This report follows a nanobody modelled against the restriction endonuclease type IV Mrr domain-containing protein from Bacteria. Enzymes of this type cut modified DNA. Both the structures and the outcomes described here come from a structure prediction model's view of the interface, and no experiment has confirmed any of them.

Target sequence: MAAKNKDFPWMSHSREYQFFEDRMHSHSKVSAVSKVNGGLYDITLKNGQKLRTFICECYSYGLAEYYESVQNLGQLDIIVINSNWCGYSMEAKLHCQEIKVGLFDIRGLMAALNQPKHWEYLTQYERENLNN

Starting nanobody sequence: QVQLVESGGGLVQAGASLRLSCAASGSISYDGREFMGWYRQAPGKQRELVAAITLAGGPTNYADSVKGRFTISRDRAKNMVYLQMNSLKPEDTAVYYCNFKDNRGGLLTQSWGQGTQVTVSS

Predicted structure:
């Protein structure tokens, strides 16, 4: 597997996110999935809420990467870090949560969308990390 | 917390080989969520992934620029990760950093070594 995507927008090697799209279309709270470009999507919930969502494969998504994302894309409601090789820092997670932006992997997002305040969702590991 | 110490850097001629070593200490479970690897940073450039390996044994990940020339490996008994760098080029000149990652459901915790300089003269 080649190491790629060192620069914004940290696109997947295949240049698509079919698994993410399939998961979003299958989610009981989601009514529509609209691709804007690259990794940017509008997810419409059945309650009418529209969530601007950015998915990427950044090896270490931190505060600097968050600021670069917003600088280039504008305000986001959800950021998804895809791939087993990729992840985000607790610092970035907490900053995003403070400003009502959800930061997850796909599995975390699926869980988060089951609650009204998606940005407040924490996995068991995140809760344990916060308490340490 | 995992602490990392790199060694093996130096000055070599183009075409030569070097082997970098990274000694890890601390809590390492070898349960498939832990990765170690090497990043490098040349002056005026962003730090970039060179190679990474799953510590439990298996998948590796290499930058395109080093495929076929560099090999990452691990020695679980010694808590060591190695980077064998063959056919070195001047563009490989950089500070090389060892990195440890523990990825739990997207949440990363990580440690970095202090870095070791690799300089490849033409």
């Amino acid at each position: 597997m080649a190491a790629k995507n060192k620069d914004f927008p940290w696109m997947s090697h295949s240049r698509e996110y079919q698994f993410f799209e399939d998961r979003m279309h299958s989610h009981s709270k989601v009514s529509a999935v609209s691709k804007v470009n690259g990794g940017l999507y509008d997810i419409t919930l059945k309650n009418g809420q529209k969530l601007r969502t950015f998915i990427c494969e950044c090896y270490s998504y931190g505060l600097a990467e968050y600021y670069e994302s917003v600088q280039n894309l504008g305000q986001l409601d959800i950021i998804v870090i895809n791939s087993n090789w990729c992840g985000y820092s607790m610092e970035a997670k907490l900053h995003c949560q403070e400003i009502k932006v959800g930061l997850f992997d796909i599995r975390g997002l699926m869980a988060a969308l089951n609650q009204p305040k998606h940005w407040e969702y924490l996995t068991q590991y995140e809760r344990e990390n916060l308490n340490n | 917390q995992v602490q990392l110490v790199e060694s093996g850097g130096g000055l070599v001629q183009a075409g030569a080989s070097l082997r970098l070593s990274c000694a890890a200490s601390g809590s390492i479970s070898y349960d498939g969520r832990e990765f170690m690897g090497w990043y490098r940073q040349a002056p005026g450039k962003q730090r970039e992934l060179v190679a990474a390996i799953t510590l439990a044994g298996g998948p590796t990940n290499y930058a395109d620029s080093v495929k076929g020339r560099f090999t990452i490996s691990r020695d679980r008994a010694k808590n060591m990760v190695y980077l064998q760098m063959n056919s070195l080029k001047p563009e490989d000149t950089a500070v090389y950093y060892c990195n440890f990652k523990d990825n739990r459901g997207g949440l990363l915790t990580q440690s970095w070594g202090q870095g070791t300089q690799v300089t490849v003269s033409s």

Residues are numbered sequentially along each chain, so the nanobody positions do not follow an antibody numbering scheme. In the starting model, the nanobody centres on the target's exposed tryptophan, W85. F35 in CDR1 and A52 and N61 in CDR2 all pack against it. CDR3 covers the neighbouring surface: the N103 side chain hydrogen-bonds to the backbone of target N84 and C86, R104 packs on Y125, and L107 lies across Y88, M90, E126 and N129. G106 and L108 pair backbone to backbone with target Y88. At the framework edge, L49 packs on Y59, while E48 and D64 form salt bridges with target K6 and K4.

Variant 1: T54I and G105K

Once T54I (CDR2) and G105K (CDR3) are adopted together, the binder is predicted to bind the target much more loosely. In the parent sequence, T54 lightly touches target W85, and G105 lies close to target Y88, D105 and Y125 without packing firmly. The variant yields no reliable modelled placement, so its new contacts cannot be read. Lysine is far bulkier than glycine and may not fit the space at position 105, but the two mutations are not separated here. The parent sequence is unchanged.

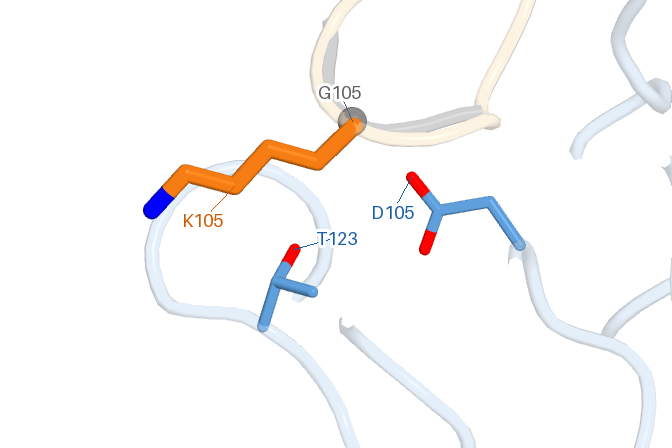
Close-up of G105K with target residues D105 and T123; the old side chain is gray, the new one orange and the target's residues blue. Only one of the repeated predictions is pictured each time, with dashes for its possible hydrogen bonds; the description keeps to bonds found in a majority of the models.

Variant 2: R33P and R104Y

The binder with R33P (CDR1) and R104Y (CDR3) is, by prediction, a far weaker hit than the parent sequence. R33 only grazes target Y125, whereas R104 packs against that same tyrosine. No trustworthy pose emerges for the pair. Proline restricts the backbone, which may disturb CDR1, yet the loss could equally come from the tyrosine at 104. The starting design remains the parent sequence.

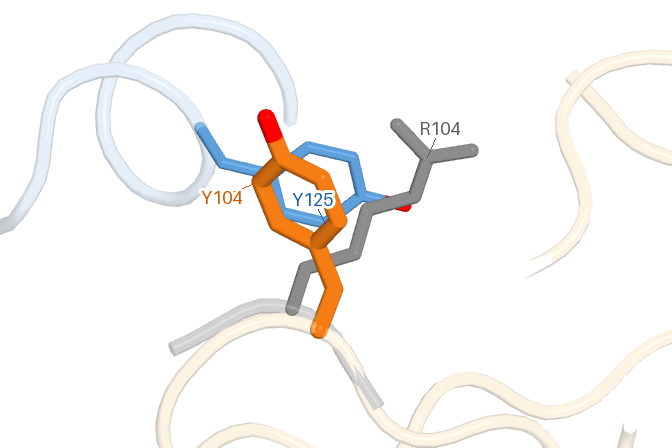
Close-up of R104Y with target residue Y125.

Variant 3: P59D

The complex formed by the target and the binder bearing P59D, in CDR2, is likely tighter than with the parent sequence. Position 59 itself changes little in contact terms, since proline and aspartate both touch target W85 only lightly. The differences appear nearby: T54 now packs on W85, and N61 gains a hydrogen bond to target K4, while D64 gives up its salt bridge with that lysine. An added negative charge near a lysine may help, although no direct contact between D59 and K4 is seen. P59D is carried forward into the parent sequence.

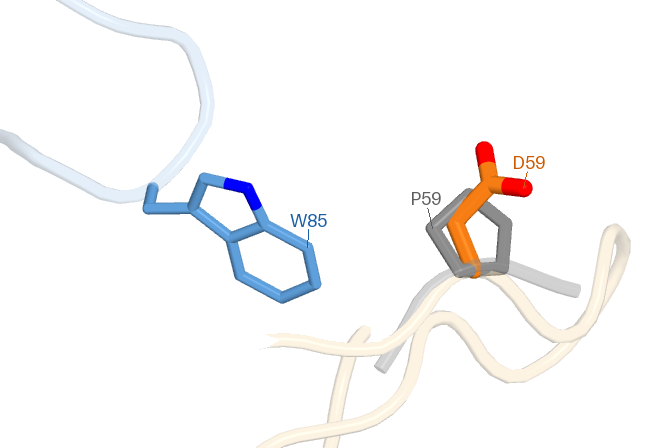
Close-up of P59D with target residue W85.

Variant 4: G106A

What G106A, in CDR3, does to predicted binding is weaken it severely. In the parent sequence, G106 has no side chain and pairs backbone to backbone with target Y88. The alanine version has no confidently modelled position on the target, so the fate of that pairing is unknown. The mutation adds only a methyl group, which suggests that there is little room for any side chain where the loop runs against the target. As this is a single mutation, the effect belongs to it alone. The parent sequence keeps its glycine.

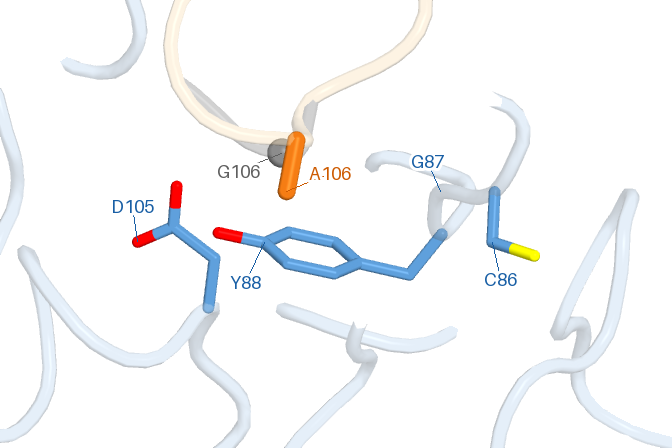
Close-up of G106A with target residues C86, G87, Y88 and D105.

Variant 5: N103S

Once N103S, in CDR3, is adopted, the binder is expected to bind the target more loosely. The N103 side chain hydrogen-bonds to the backbone of target N84 and C86; S103 merely brushes C86. Elsewhere, N61 exchanges its hydrogen bond to target K4 for one to target Y59. Serine is shorter than asparagine, and it probably cannot reach the backbone groups that asparagine does. N103 stays in the parent sequence.

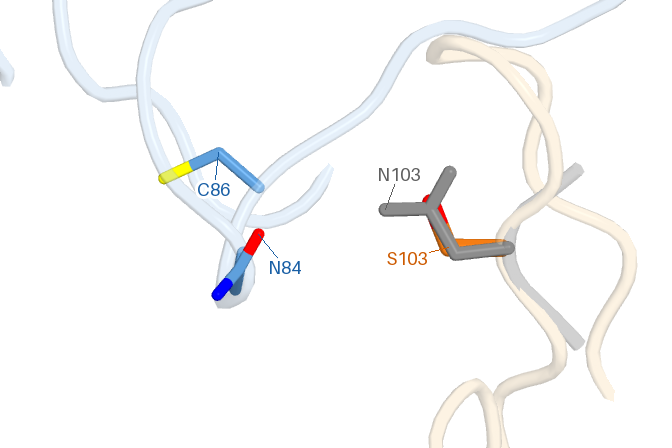
Close-up of N103S with target residues N84 and C86.

Variant 6: K101E and R104F

The binder with K101E and R104F, both in CDR3, is computed to be a much weaker hit than the parent sequence. Before the change, K101 sits at the margin of target Y59 and S60, and R104 packs on target Y125. Afterwards, the model offers no dependable arrangement to compare. One mutation reverses a charge and the other replaces a charged side chain with an aromatic one, and nothing here shows which matters more. The parent sequence is retained.

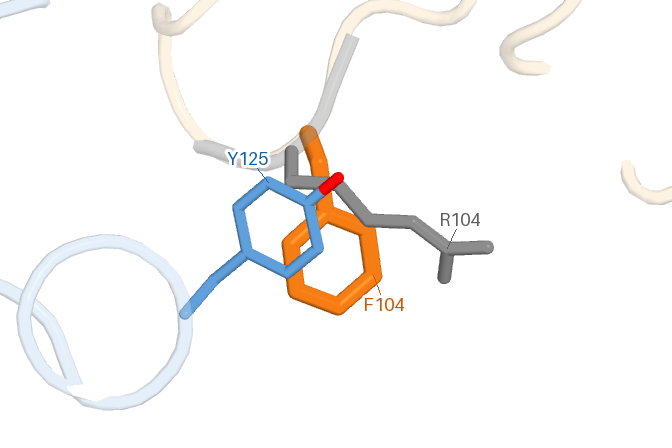
Close-up of R104F with target residue Y125.

Variant 7: F35R and G105N

The complex formed by the target and the binder bearing F35R (CDR1) and G105N (CDR3) is likely far looser than with the parent sequence. F35 packs its aromatic ring against target W85, and G105 has only slight contact with target Y88, D105 and Y125. The variant's placement is too uncertain to show what replaces these contacts. Exchanging a greasy aromatic residue for a charged one beside a tryptophan is a plausible cost, but G105N may contribute too. Neither mutation is kept.

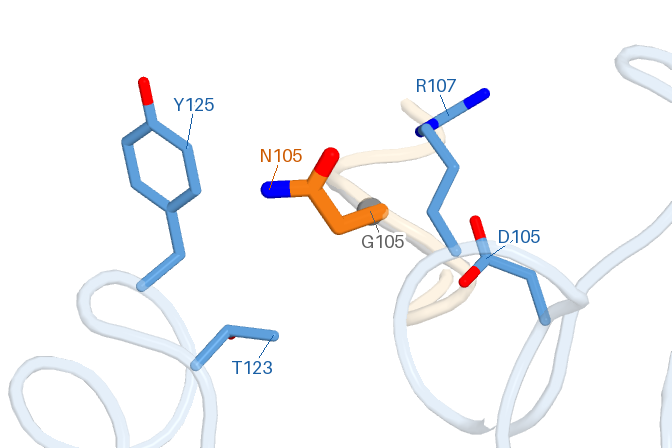
Close-up of G105N with target residues D105, R107, T123 and Y125.

Variant 8: A52I

What A52I, in CDR2, does to predicted binding is weaken it. A52 packs on target W85. I52 packs on W85 and also on target Y59, so the local contact actually grows. At the same time, N61 loses its hydrogen bond to target K4. The larger side chain may crowd its surroundings enough to cancel what it gains, and the result shows that more contact at one position need not mean a better interface. A52 remains in the parent sequence.

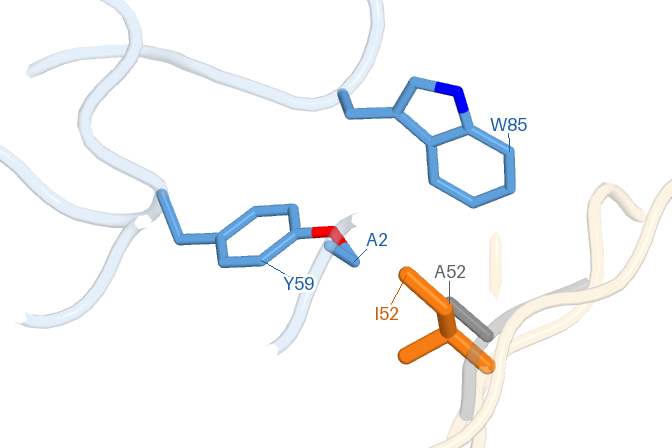
Close-up of A52I with target residues A2, Y59 and W85.

Variant 9: T54I and G57S

Once T54I and G57S, both in CDR2, are adopted, the binder is modelled as binding the target more loosely. Position 54 packs on target W85 with either threonine or isoleucine, and position 57 has no lasting contact with the target before or after. The one recorded loss is the hydrogen bond from N61 to target K4. That may account for part of the decline, but the contacts do not explain it fully, nor do they divide it between the two mutations. The parent sequence stands.

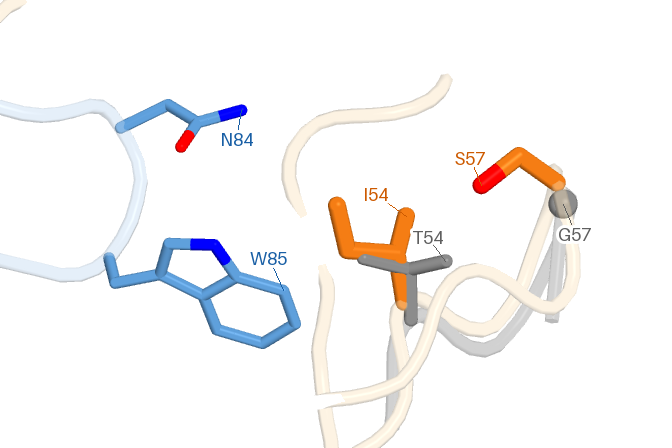
Close-up of T54I and G57S with target residues N84 and W85.

Variant 10: F35L and N103S

The binder with F35L (CDR1) and N103S (CDR3) is predicted to be a far weaker hit than the parent sequence. F35 packs on target W85, and the N103 side chain holds the backbone of target N84 and C86. With both replaced, the model no longer places the binder with confidence. N103S alone gives a milder predicted loss, so F35L seems to add to the damage, perhaps because leucine lacks the aromatic ring that phenylalanine presents to the tryptophan. F35L is not tested alone, so this remains tentative. Both original residues are kept.

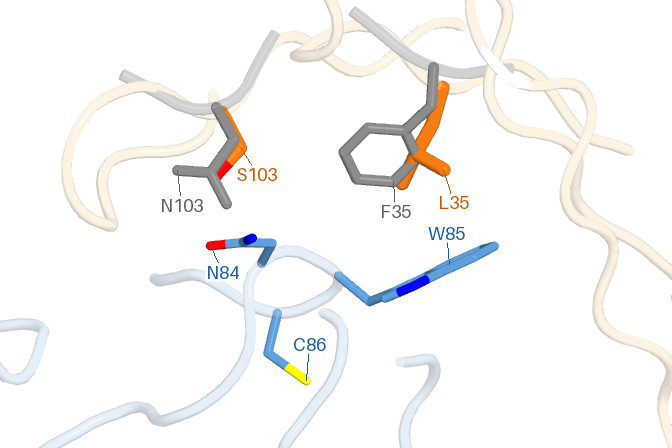
Close-up of F35L and N103S with target residues N84, W85 and C86.

Variant 11: A52T and T54I

The complex formed by the target and the binder bearing A52T and T54I, both in CDR2, is likely much looser than with the parent sequence. Both positions pack on target W85 in the parent sequence, and the variant leaves no settled pose in which to follow them. Each mutation enlarges a side chain facing the same tryptophan, so crowding is a reasonable suspicion, though not one that can be pinned on either residue. The parent sequence does not change.

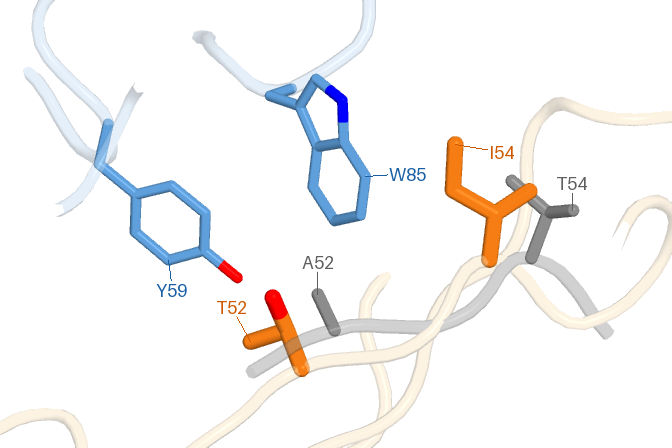
Close-up of A52T and T54I with target residues Y59 and W85.

Variant 12: N103K and R104N

What N103K and R104N, neighbours in CDR3, do to predicted binding is strengthen it by a large margin. The K103 side chain hydrogen-bonds to the backbone of target S83 as well as N84 and C86, one partner more than N103 has. N104 still packs on target Y125, as R104 did. Around them, the backbone of G106 gains a hydrogen bond to target D105, and L107 adds packing on Y125 while leaving N129. The hydrogen bond from N61 to target K4 disappears, so it is evidently not essential. Lysine's longer side chain probably explains the extra reach, but the gain belongs to the pair. Both mutations enter the parent sequence.

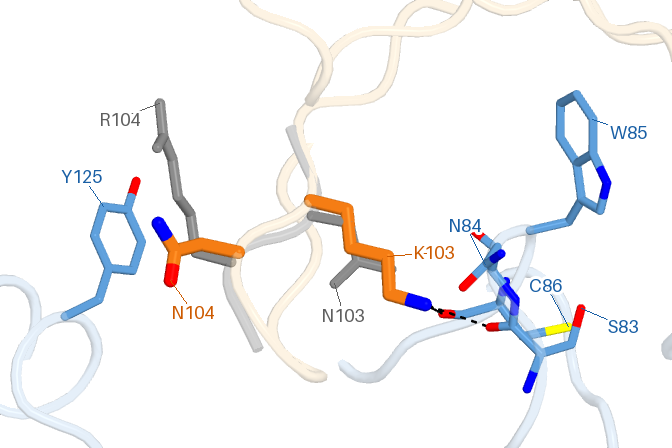
Close-up of N103K and R104N with target residues S83, N84, W85, C86 and Y125.

Variant 13: F35R and N104I

Once F35R (CDR1) and N104I (CDR3) are adopted, the binder is predicted to bind the target far more loosely. R35 still packs on target W85 and I104 still packs on target Y125, so neither position loses its partner. Instead, the whole pose shifts. R33 moves onto W85, K103 packs on target N84 and L108 on target S60, while L49 leaves Y59, and A52 and T54 leave W85. A charged arginine is probably a poorer match than phenylalanine for the hydrophobic cluster around W85, though N104I may share the blame. The parent sequence is kept.

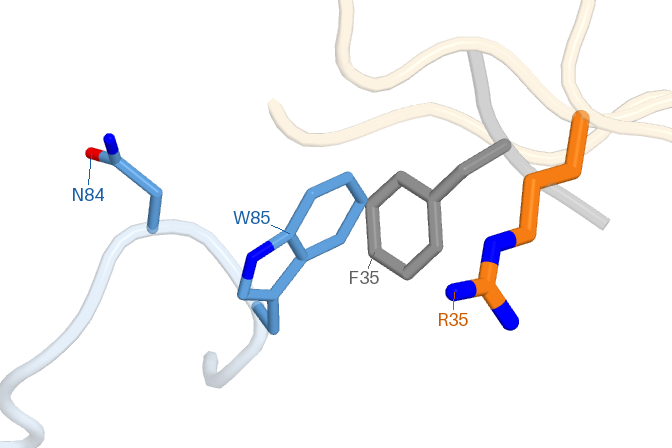
Close-up of F35R with target residues N84 and W85.

Variant 14: G105D and Q110E

The binder with G105D and Q110E, both in CDR3, is computed to be a stronger hit than the parent sequence. G105 barely meets target D105, whereas the binder's new D105 packs on target T123. Position 110 hydrogen-bonds to target S60 both before, as glutamine, and after, as glutamate. The visible gain is therefore at 105, where a side chain now fills a spot that glycine left empty, but the improvement cannot be assigned to that mutation alone. Both changes join the parent sequence.

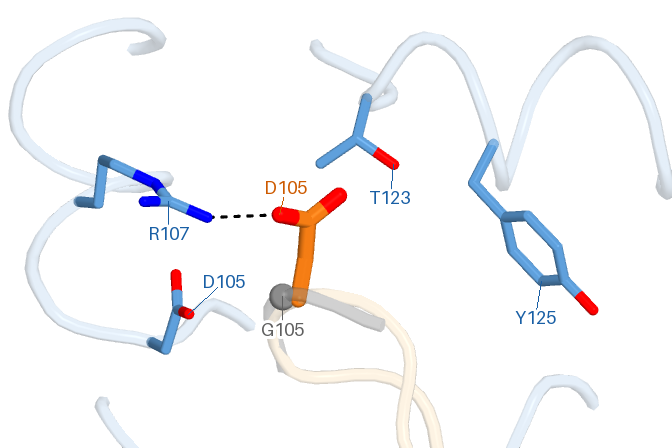
Close-up of G105D with target residues D105, R107, T123 and Y125.

Variant 15: F35S and L108R

The complex formed by the target and the binder bearing F35S (CDR1) and L108R (CDR3) is likely far looser than with the parent sequence. S35 has no steady contact with the target, so the packing of F35 on W85 is gone. R108 looks busy: its side chain hydrogen-bonds to the backbone of target Y59 and W85 and packs on Y59 and G87, and its backbone pairing with Y88 survives. The binder's D105 also gains a hydrogen bond to target T123. Yet the pose shifts, and Y39 and L49 leave Y59 while A52 leaves W85. New polar contacts apparently do not repay the lost hydrophobic packing. Neither mutation is carried forward.

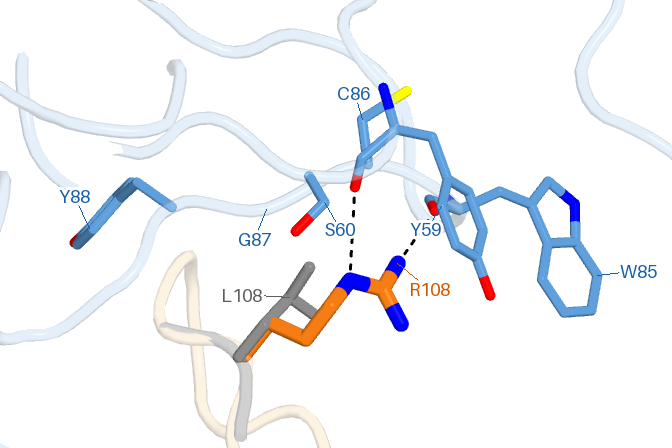
Close-up of L108R with target residues Y59, S60, W85, C86, G87 and Y88.

Variant 16: L107D and L108E

What L107D and L108E, adjacent in CDR3, do to predicted binding is weaken it drastically. L107 packs across target Y88, S89, M90, Y125 and E126; L108 packs on target G87 and pairs through its backbone with Y88. No credible pose remains once both are acidic. Negative charge suits a largely hydrophobic patch badly, and target E126 would probably repel it, although the two positions are not tested apart. Both leucines stay.

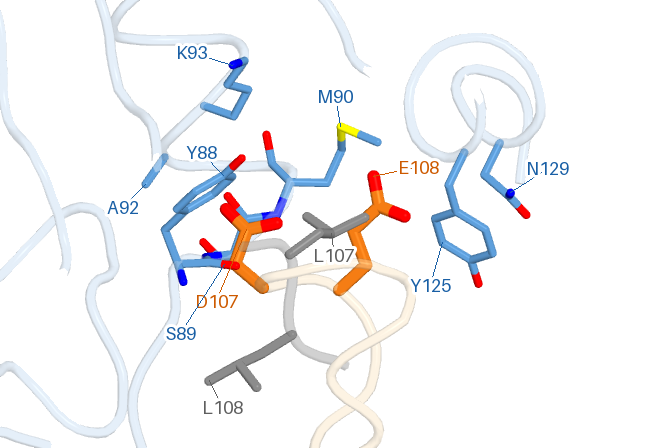
Close-up of L107D and L108E, laid onto the earlier design's pose, with target residues Y88, S89, M90, A92, K93, Y125 and N129.

Variant 17: T60I

Once T60I, in CDR2, is adopted, the binder is predicted to bind the target about as before. Threonine and isoleucine both make only slight contact with target W85, and no other contact changes. A position this marginal probably has little influence on the interface. The parent sequence keeps T60.

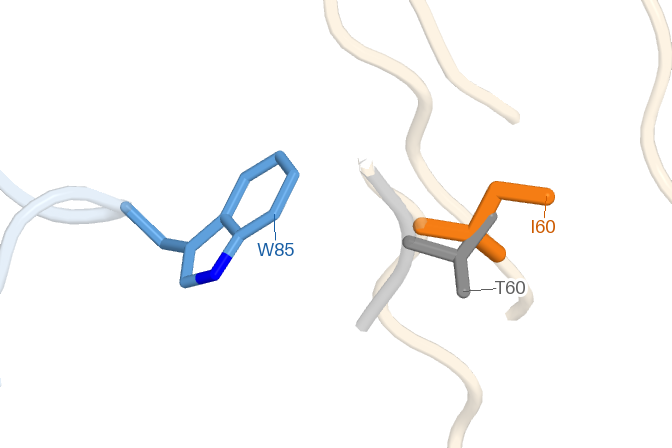
Close-up of T60I with target residue W85.

Final design

The best design overall is the variant that added G105D and Q110E. Relative to the start it carries P59D, N103K, R104N, G105D and Q110E, and its predicted binding is far stronger.

Final nanobody sequence: QVQLVESGGGLVQAGASLRLSCAASGSISYDGREFMGWYRQAPGKQRELVAAITLAGGDTNYADSVKGRFTISRDRAKNMVYLQMNSLKPEDTAVYYCNFKDKNDGLLTESWGQGTQVTVSS

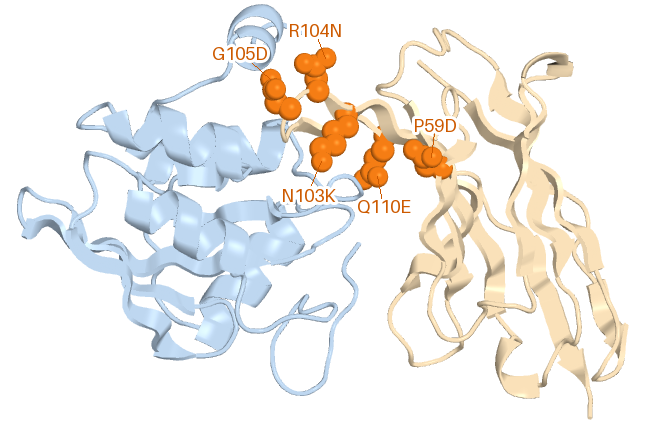
The whole final complex, with the target pale blue, the binder pale orange and the side chains that differ from the start shown as orange spheres.

What this target wants from a binder

The predictions favor a binder that surrounds target W85 with compact, mostly hydrophobic packing. F35 supplies an aromatic face, and every variant that replaces it, with arginine, leucine or serine, is predicted to be far worse, though always alongside a second mutation. A52 and T54 should stay small: A52I alone weakens the predicted interface, and A52T and T54I appear only in combinations that lose. Aspartate at 59 helps on its own, while position 60 tolerates change.

In CDR3, position 103 needs a side chain that reaches the backbone of target S83, N84 and C86. Lysine does this in the best design, and serine falls short. Asparagine at 104 and aspartate at 105 both arrive in improving pairs, so their separate worth is unproven. Glycine at 106 should be left alone, because even alanine is predicted to be very costly. Leucines at 107 and 108 suit the surface around target Y88, M90 and Y125, and the predictions advise against charged replacements there, with the caveat that none is tested singly.

Contacts alone are an imperfect guide. A52I and L108R both add contacts in variants that fare worse, and the hydrogen bond from N61 to target K4 vanishes in variants that lose and in one that gains strongly. The safer course is to preserve the packing around W85 and the backbone pairing with Y88, and then to extend polar reach at the edges of CDR3.